The target was nuclear protein SET from Alteromonadales, possibly a single domain of it.

Target sequence: MEEFSVQDHTQDLEFVRSATLSTIVNTEIRPSALHGFGLHATAPIAAGTLLCVLDGQVMPIAHYQKMEAQIGPSLGPFRKYVYMECNYLDNQTLLARNFRTSYSYINHARDANTELVRHPLRLVALRDIAADEEMTVDYRKEQLSDDYLNDPAKQFL

Starting binder sequence: MSEEIKEFFKMLSEVVKIEIENGGELVTSRETLKKIFDLGVKILEEEYGIDMSQLKEKIKKAPDEALNEELMIAIVNLYVLIWNLAEQQ

This is the structural model for those sequences.
């Protein structure tokens, strides 16, 4: 059974202070032609540009499951709001975010203009993105996280 | 567990109970949601030394028609953070 140390949790919370609410420069949230609201470039973005490093609390998947099972039922209809977004860092470790960031507003498209790249987990422009163009990511590249996504307590778009 | 943490958990559980009784519709007043939000922020800032200024600014800038839901999302995740911190003790 993996032990989740206080020091690791404190480090994650300091990261939350500075990064969970991070933004992507030269973007803004606007109504989307694809879905709801989406993140749009306000200036041209060159292919290969580092848009952001994804952040959040680092925790074992087992810790997330235990915590969610303990607190989720008490939240009733608001259980769906627990950790709005997660990404896998590896097959045993989540990067979980409590609050929305600029990345949260990036909609899915199959011919996406951004991608997630690992080590560290970061968002990069796949091609030149014009001013006023909506930024998109192909969530199918997250398919290795399907077991997490099929968690009955948590779903994301 | 501090008295503020106990109060925060109690206030949240009362909101959840009311919302279950009203079919899961968010009927809790904005004033009440703001009080709970402010208490959760105070706990993280004063007891755990976490800078919440960016979250406070985001809530302040939220569109009026979305503010109640944004407050509720924030409250749930303040609860998650506080629960995790209190559990480690």
């Amino acid at each position: 059974m993996e032990e989740f140390s206080v020091q690791d949790h404190t480090q994650d919370l300091e990261f939350v202070r500075s990064a969970t609410l991070s933004t992507i420069v030269n973007t803004e949230i606007r109504p989307s032609a694809l879905h709801g609201f989406g993140l749009h470039a306000t200036a041209p973005i060159a292919a290969g540009t580092l848009l952001c490093v994804l952040d959040g609390q680092v925790m074992p998947i087992a810790h997330y499951q235990k915590m969610e099972a303990q607190i989720g039922p008490s939240l009733g209809p608001f259980r769906k709001y627990v950790y709005m977004e997660c990404n896998y860092l590896d097959n045993q470790t989540l990067l979980a975010r409590n609050f929305r960031t600029s990345y949260s507003y990036i909609n899915h498209a199959r011919d996406a203009n951004t991608e997630l790249v690992r080590h560290p987990l970061r968002l990069v422009a796949l091609r030149d993105i014009a001013a006023d163009e909506e930024m998109t990511v192909d969530y199918r590249k997250e398919q290795l996280s399907d077991d997490y996504l099929n968690d009955p307590a948590k779903q994301f778009l | 567990m501090s008295e503020e943490i106990k109060e925060f958990f109690k206030m949240l559980s009362e909101v959840v109970k009311i919302e279950i009784e009203n079919g899961g519709e968010l009927v809790t007043s904005r004033e009440t949601l703001k009080k709970i939000f402010d208490l959760g922020v105070k706990i993280l800032e004063e007891e755990y030394g976490i800078d919440m200024s960016q979250l406070k600014e985001k809530i302040k800038k939220a569109p009026d028609e979305a503010l109640n839901e944004e407050l509720m999302i924030a409250i749930v995740n303040l609860y998650v953070l506080i629960w995790n911190l209190a559990e480690q003790q």

All structures and effects described here were computed, and none was measured by experiment.

The first mutant combined F9Y, K58Y and N84E, and was predicted to come out ahead of the starting binder. Lys58, in the binder's third helix, had only grazed target Arg100, whereas tyrosine lay against target Arg100 and Tyr105 and hydrogen-bonded to the latter. Binder Glu84 gave up the asparagine's hydrogen bond to target Tyr83, and position 9 stayed off the interface. New contacts also formed with target Phe37 and Phe99. Credit could not be divided among the mutations, and this mutant became the parent sequence.

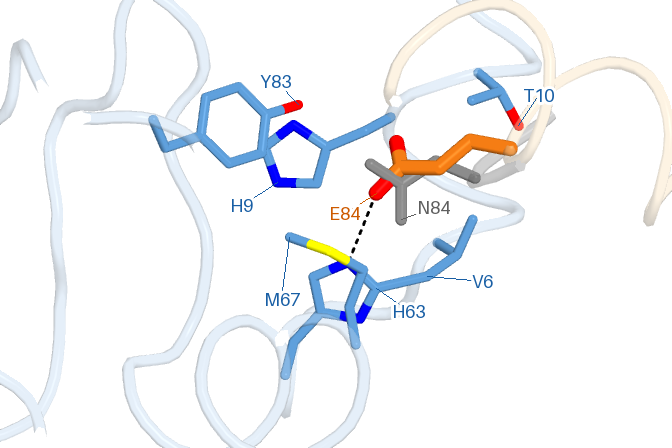
N84E near target His63, Met67 and Tyr83, with the old side chain gray, the new one orange and target residues blue. Throughout, dashed lines are the polar contacts of just the one model drawn; the text follows the consensus of the predictions, so the two can differ.

With E70A, the binder was predicted to bind less readily. Glu70, in its fourth helix, had formed a salt bridge with target Arg100 and a hydrogen bond with target Tyr105. Alanine could make neither, and contacts with target Phe37 and Phe99 went too, suggesting that the carboxylate anchored this side of the interface. The parent sequence was kept.

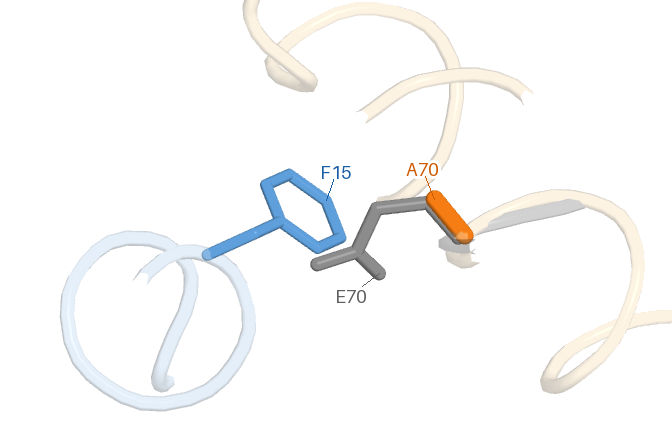
E70A, with the old binder laid onto the new pose and target Phe15 drawn.

For E65H, predicted binding was down. The binder's Glu65, early in the fourth helix, had rested against target Phe37, probably through the hydrocarbon part of its side chain. Histidine found no lasting contact and was dropped.

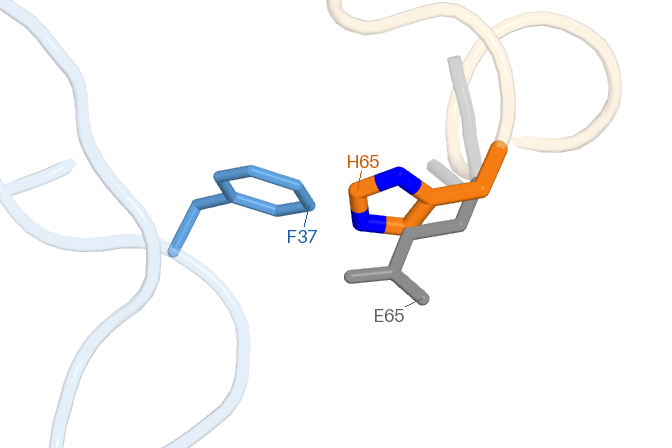
E65H beside target Phe37.

Together, E70R, L81M and E84Q weakened the modelled interaction and were discarded. Binder Arg70 lost the glutamate's bonds to target Arg100 and Tyr105, as one would expect when a positive charge replaces an arginine's acidic partner. Binder Met81, like leucine, merely brushed target Asn98. Binder Gln84 gained hydrogen bonds to target Gln57 and Tyr83, but these did not rescue the combination.

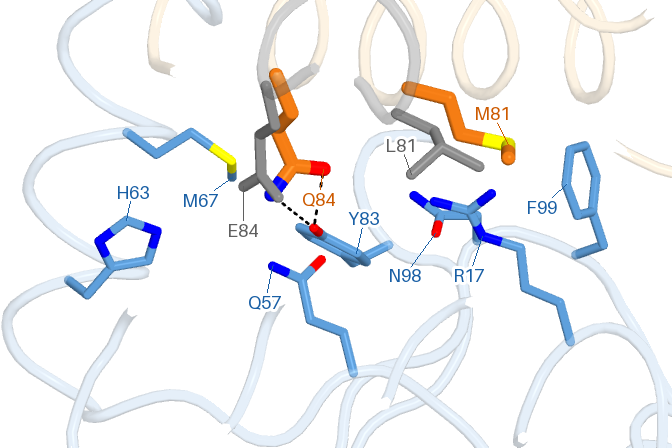
E84Q and L81M among target Gln57, Met67, Tyr83, Asn98 and Phe99.

The predicted outlook for M52K was negative. From a binder loop, Met52 had packed against target Phe99, while lysine only skimmed target Asn98. Replacing a greasy side chain with a charged one probably left the ring less well covered, and methionine stayed.

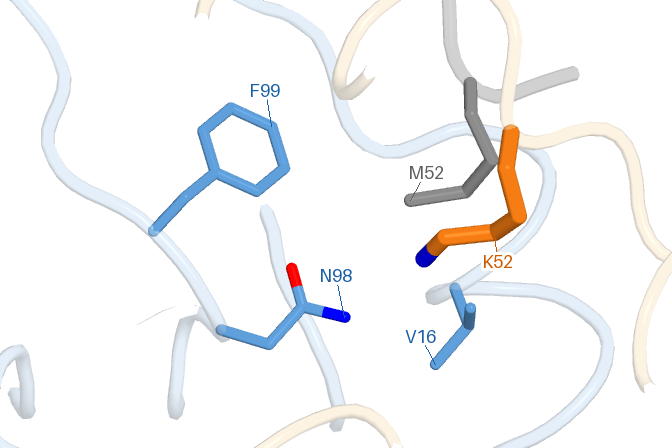
M52K near target Val16, Asn98 and Phe99.

When M72F was introduced, predicted binding stayed about the same. In the fourth helix, phenylalanine met the same target rings as methionine, Phe78 and Tyr81, although binder Leu26 lost touch with target Phe78. Either hydrophobic side chain seemed adequate, and the parent sequence stood.

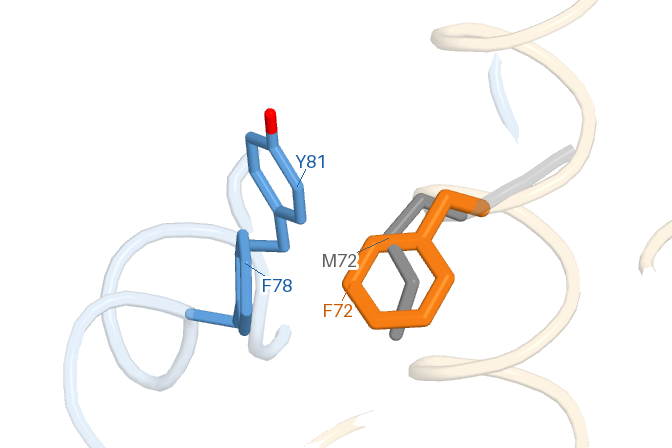
M72F against target Phe78 and Tyr81.

A mutant carrying M52F, E69M and V76F was predicted to fall far behind the parent sequence. Before, binder Met52 had touched target Phe99, binder Glu69 had hydrogen-bonded to target Tyr81, and binder Val76 had nestled among target Leu75, Tyr81 and Val82. The mutant could not be placed reliably on the target, so its contacts were unknown. Crowding at position 76 was a plausible but untested cause, and all three mutations were rejected.

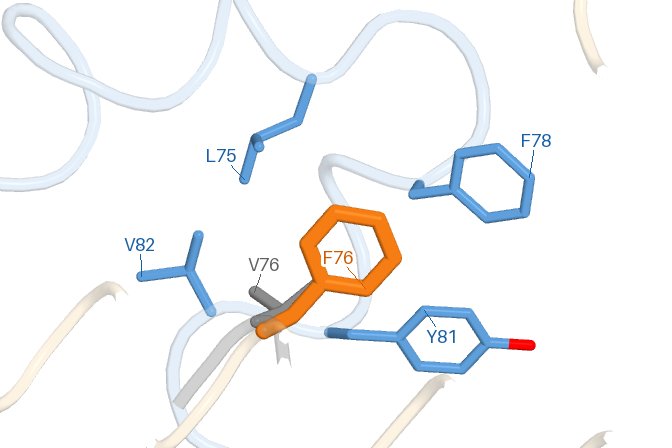
V76F with target Leu75, Phe78, Tyr81 and Val82.

With E84P, the binder was expected to bind much as before. Its Glu84 had only grazed target His63, Met67 and Tyr83, and proline packed against that methionine. Proline usually disrupts helices, but may have cost little so near the binder's C-terminus. It was not adopted.

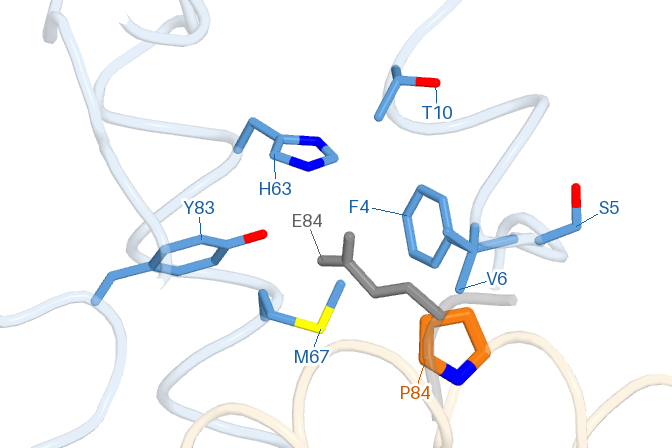
E84P near target His63, Met67 and Tyr83.

For L78F, predicted binding was up. Both side chains reached from the binder's fourth helix to target Phe99, but an aromatic ring may have offered a broader matching surface. Binder Glu84 also settled against target Tyr83, and binder Gln88 against target Leu13. This mutant became the parent sequence.

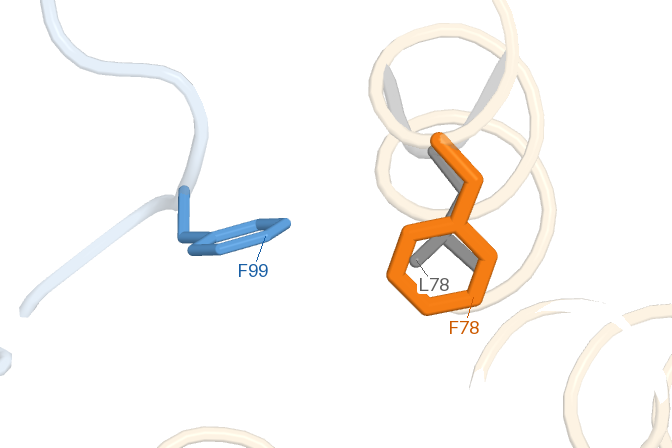
L78F beside target Phe99.

The reversion E84N greatly weakened the modelled interaction. Asparagine kept the hydrogen bond that binder Glu84 now made to target Tyr83, but not its packing, and binder Leu85 and Gln88 came away from target Leu13. The end of the helix may have loosened in this background, though these changes hardly explained so large a drop. Glutamate stayed.

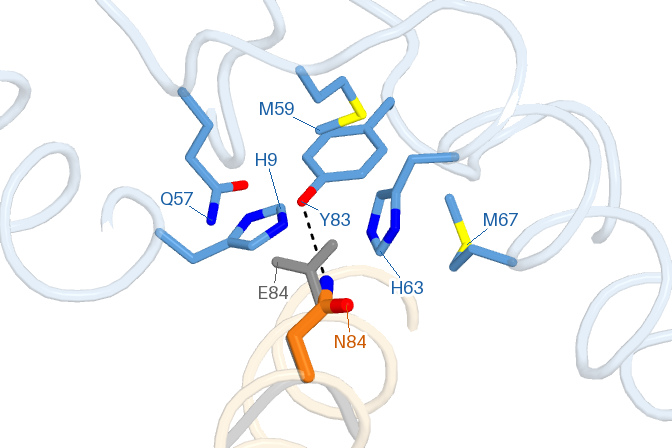
E84N near target Gln57, His63, Met67 and Tyr83.

The outlook for E65Q, A66Y and E84N together was predicted to be negative. Binder Gln65 lost the contact with target Phe37, and binder Asn84 lost those with target Tyr83. Binder Tyr66 reached target Gly36, where alanine had only brushed target Tyr105. The losses may have outweighed that gain, and the parent sequence was unchanged.

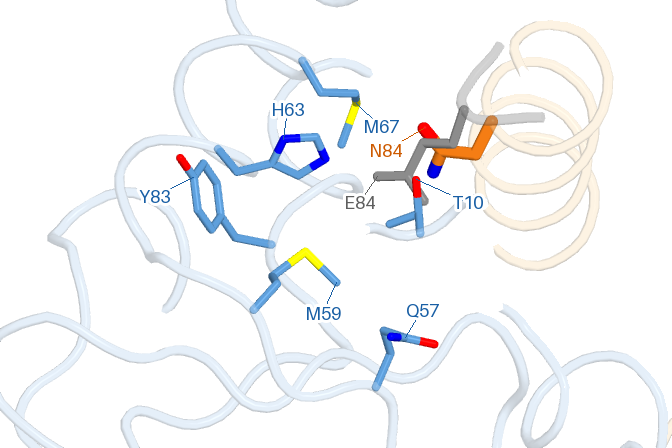
E84N with target Gln57, Met59, Met67 and Tyr83.

When L26F, D51E and P63W were introduced into the binder's loops, predicted binding weakened. Position 26 still touched target Phe78, and position 51 lost only a faint contact with target Arg17. Pro63 had fitted against target Ile29 and Phe37, but tryptophan held neither. That made the bulky replacement the likeliest culprit, although it was not tested alone. None was kept.

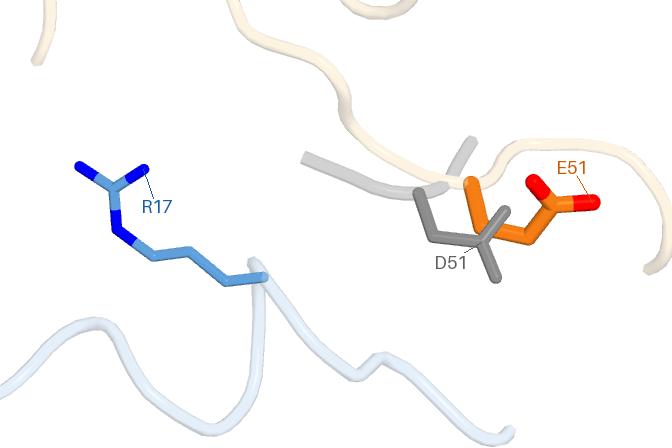
D51E near target Arg17.

The combination of L55V, E65V and E69V was predicted to finish level with the parent sequence, which was retained. Binder Val55 and Val65 preserved the packing on target Phe99 and Phe37, respectively, so a small hydrocarbon surface apparently sufficed. Binder Val69 could not hydrogen-bond to target Tyr81, a loss perhaps offset by a new bond from binder Tyr58 to target Arg100.

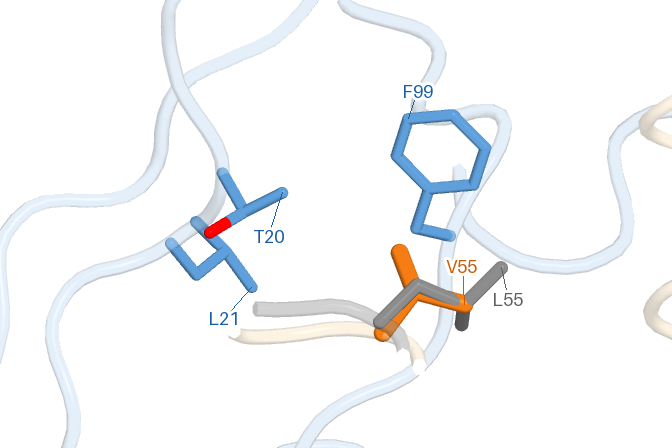
L55V near target Thr20, Leu21 and Phe99.

With A66R, the binder was predicted to bind more readily. Alanine, early in the fourth helix, had scarcely reached target Tyr105, whereas the long arginine lay against target Phe37. Binder Tyr58 also gained a hydrogen bond to target Arg100, and binder Leu81 packed against target Asn98. These gains seemed to outweigh placing a positive charge near target Arg100, and the mutant became the parent sequence.

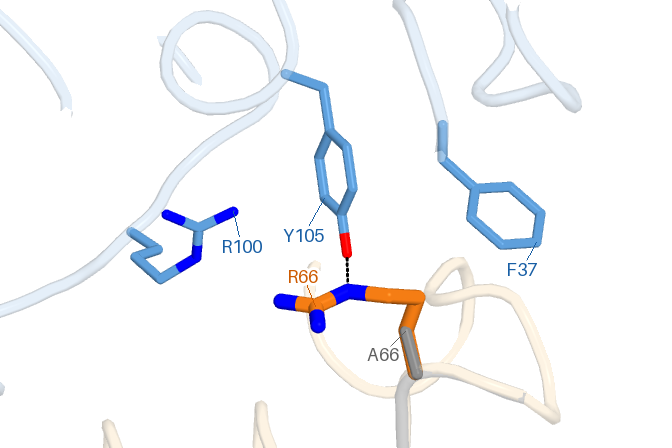
A66R among target Phe37, Arg100 and Tyr105.

For Y58M, predicted binding was flat. The binder's tyrosine had hydrogen-bonded to target Arg100 and packed against it, Thr101 and Tyr105; methionine kept only the threonine contact. The contacts did not explain the tie, but it showed that the ring was dispensable here in the model. Tyrosine was retained.

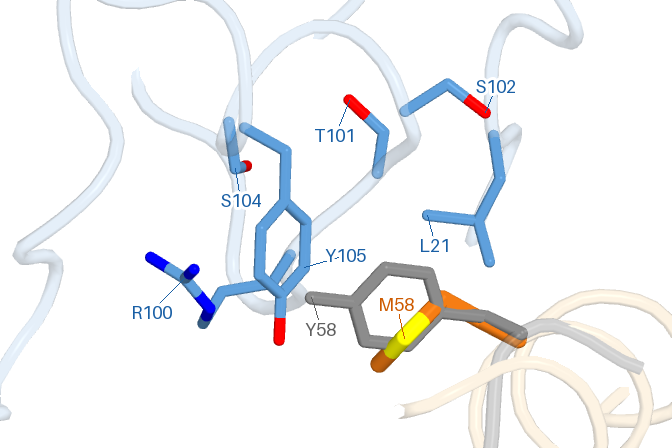
Y58M near target Arg100, Thr101 and Tyr105.

Combining I50V, F78M and E84N left the modelled interaction about where it was. The shorter binder Val50 lost target Val16, while binder Met78 still covered target Phe99. Binder Glu84 had made only glancing contacts in this parent sequence, and asparagine packed against target Leu13. The cost of E84N therefore seemed to depend on the surrounding sequence. These mutations were not carried forward.

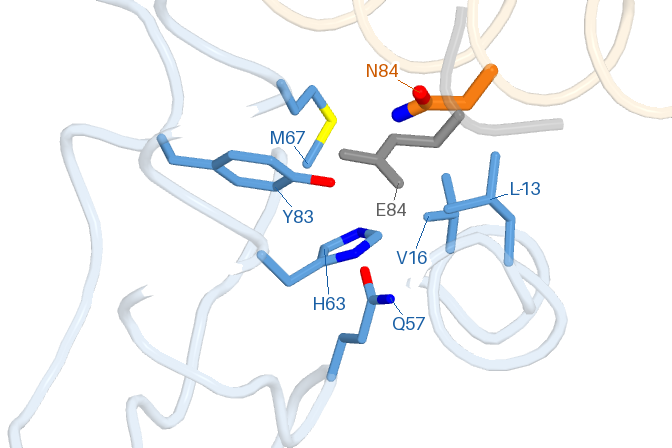
E84N with target Leu13, Val16, Met67 and Tyr83.

The predicted outlook for R66Y was neutral. Tyrosine kept the binder's contact with target Phe37, added target Tyr105 and removed the like charge near target Arg100, although binder Gln54 lost target Ala19. Reaching Phe37 seemed to matter more than charge at this position. Arginine stayed.

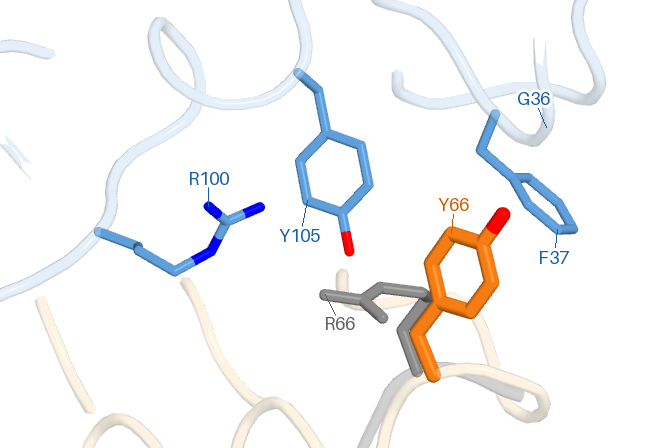
R66Y among target Gly36, Phe37, Arg100 and Tyr105.

The best design carried F9Y, K58Y, A66R, L78F and N84E. Its modelled interface was confident, and its predicted binding was far better than that of the starting binder.

Final binder sequence: MSEEIKEFYKMLSEVVKIEIENGGELVTSRETLKKIFDLGVKILEEEYGIDMSQLKEYIKKAPDERLNEELMIAIVNFYVLIWELAEQQ

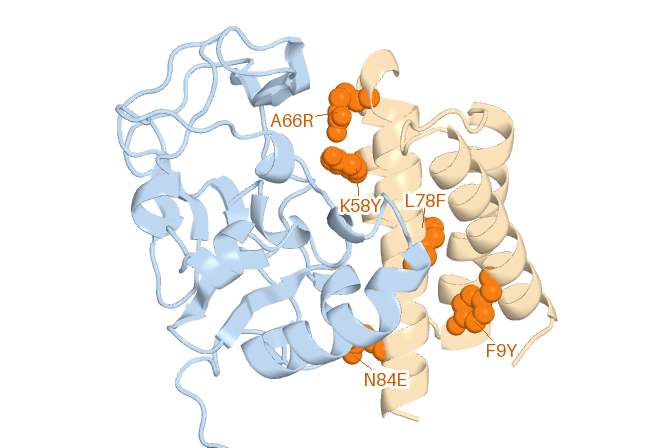
The final complex, with the target pale blue, the binder pale orange and side chains that differ from the start as orange spheres.

The predictions favored an interface built on the binder's fourth helix. Hydrophobic residues at binder positions 72, 73, 76, 79, 80 and 83 covered the target surface running from Met67 and Ile71 through Leu75 and Phe78 to Tyr81, Val82 and Tyr83, while binder Asn77 hydrogen-bonded to the target backbone. Most of these were never varied, so their importance was inferred from contacts alone.

Among the tested positions, the predictions favored glutamate at binder 70, facing target Arg100 and Tyr105, and hydrophobic cover for target Phe99 from binder 52, 55 and 78, where phenylalanine beat leucine. Target Phe37 was well served by binder Pro63, glutamate or valine at 65, and a large arginine or tyrosine at 66. Binder 58 accepted tyrosine or methionine, and 84 depended on context, with glutamate a safer choice than asparagine. The predictions disfavored removing the acid at 70, lysine at 52 and histidine at 65. Less certainly, since they were tried only in combination, they also argued against bulky rings at binder 63 and 76.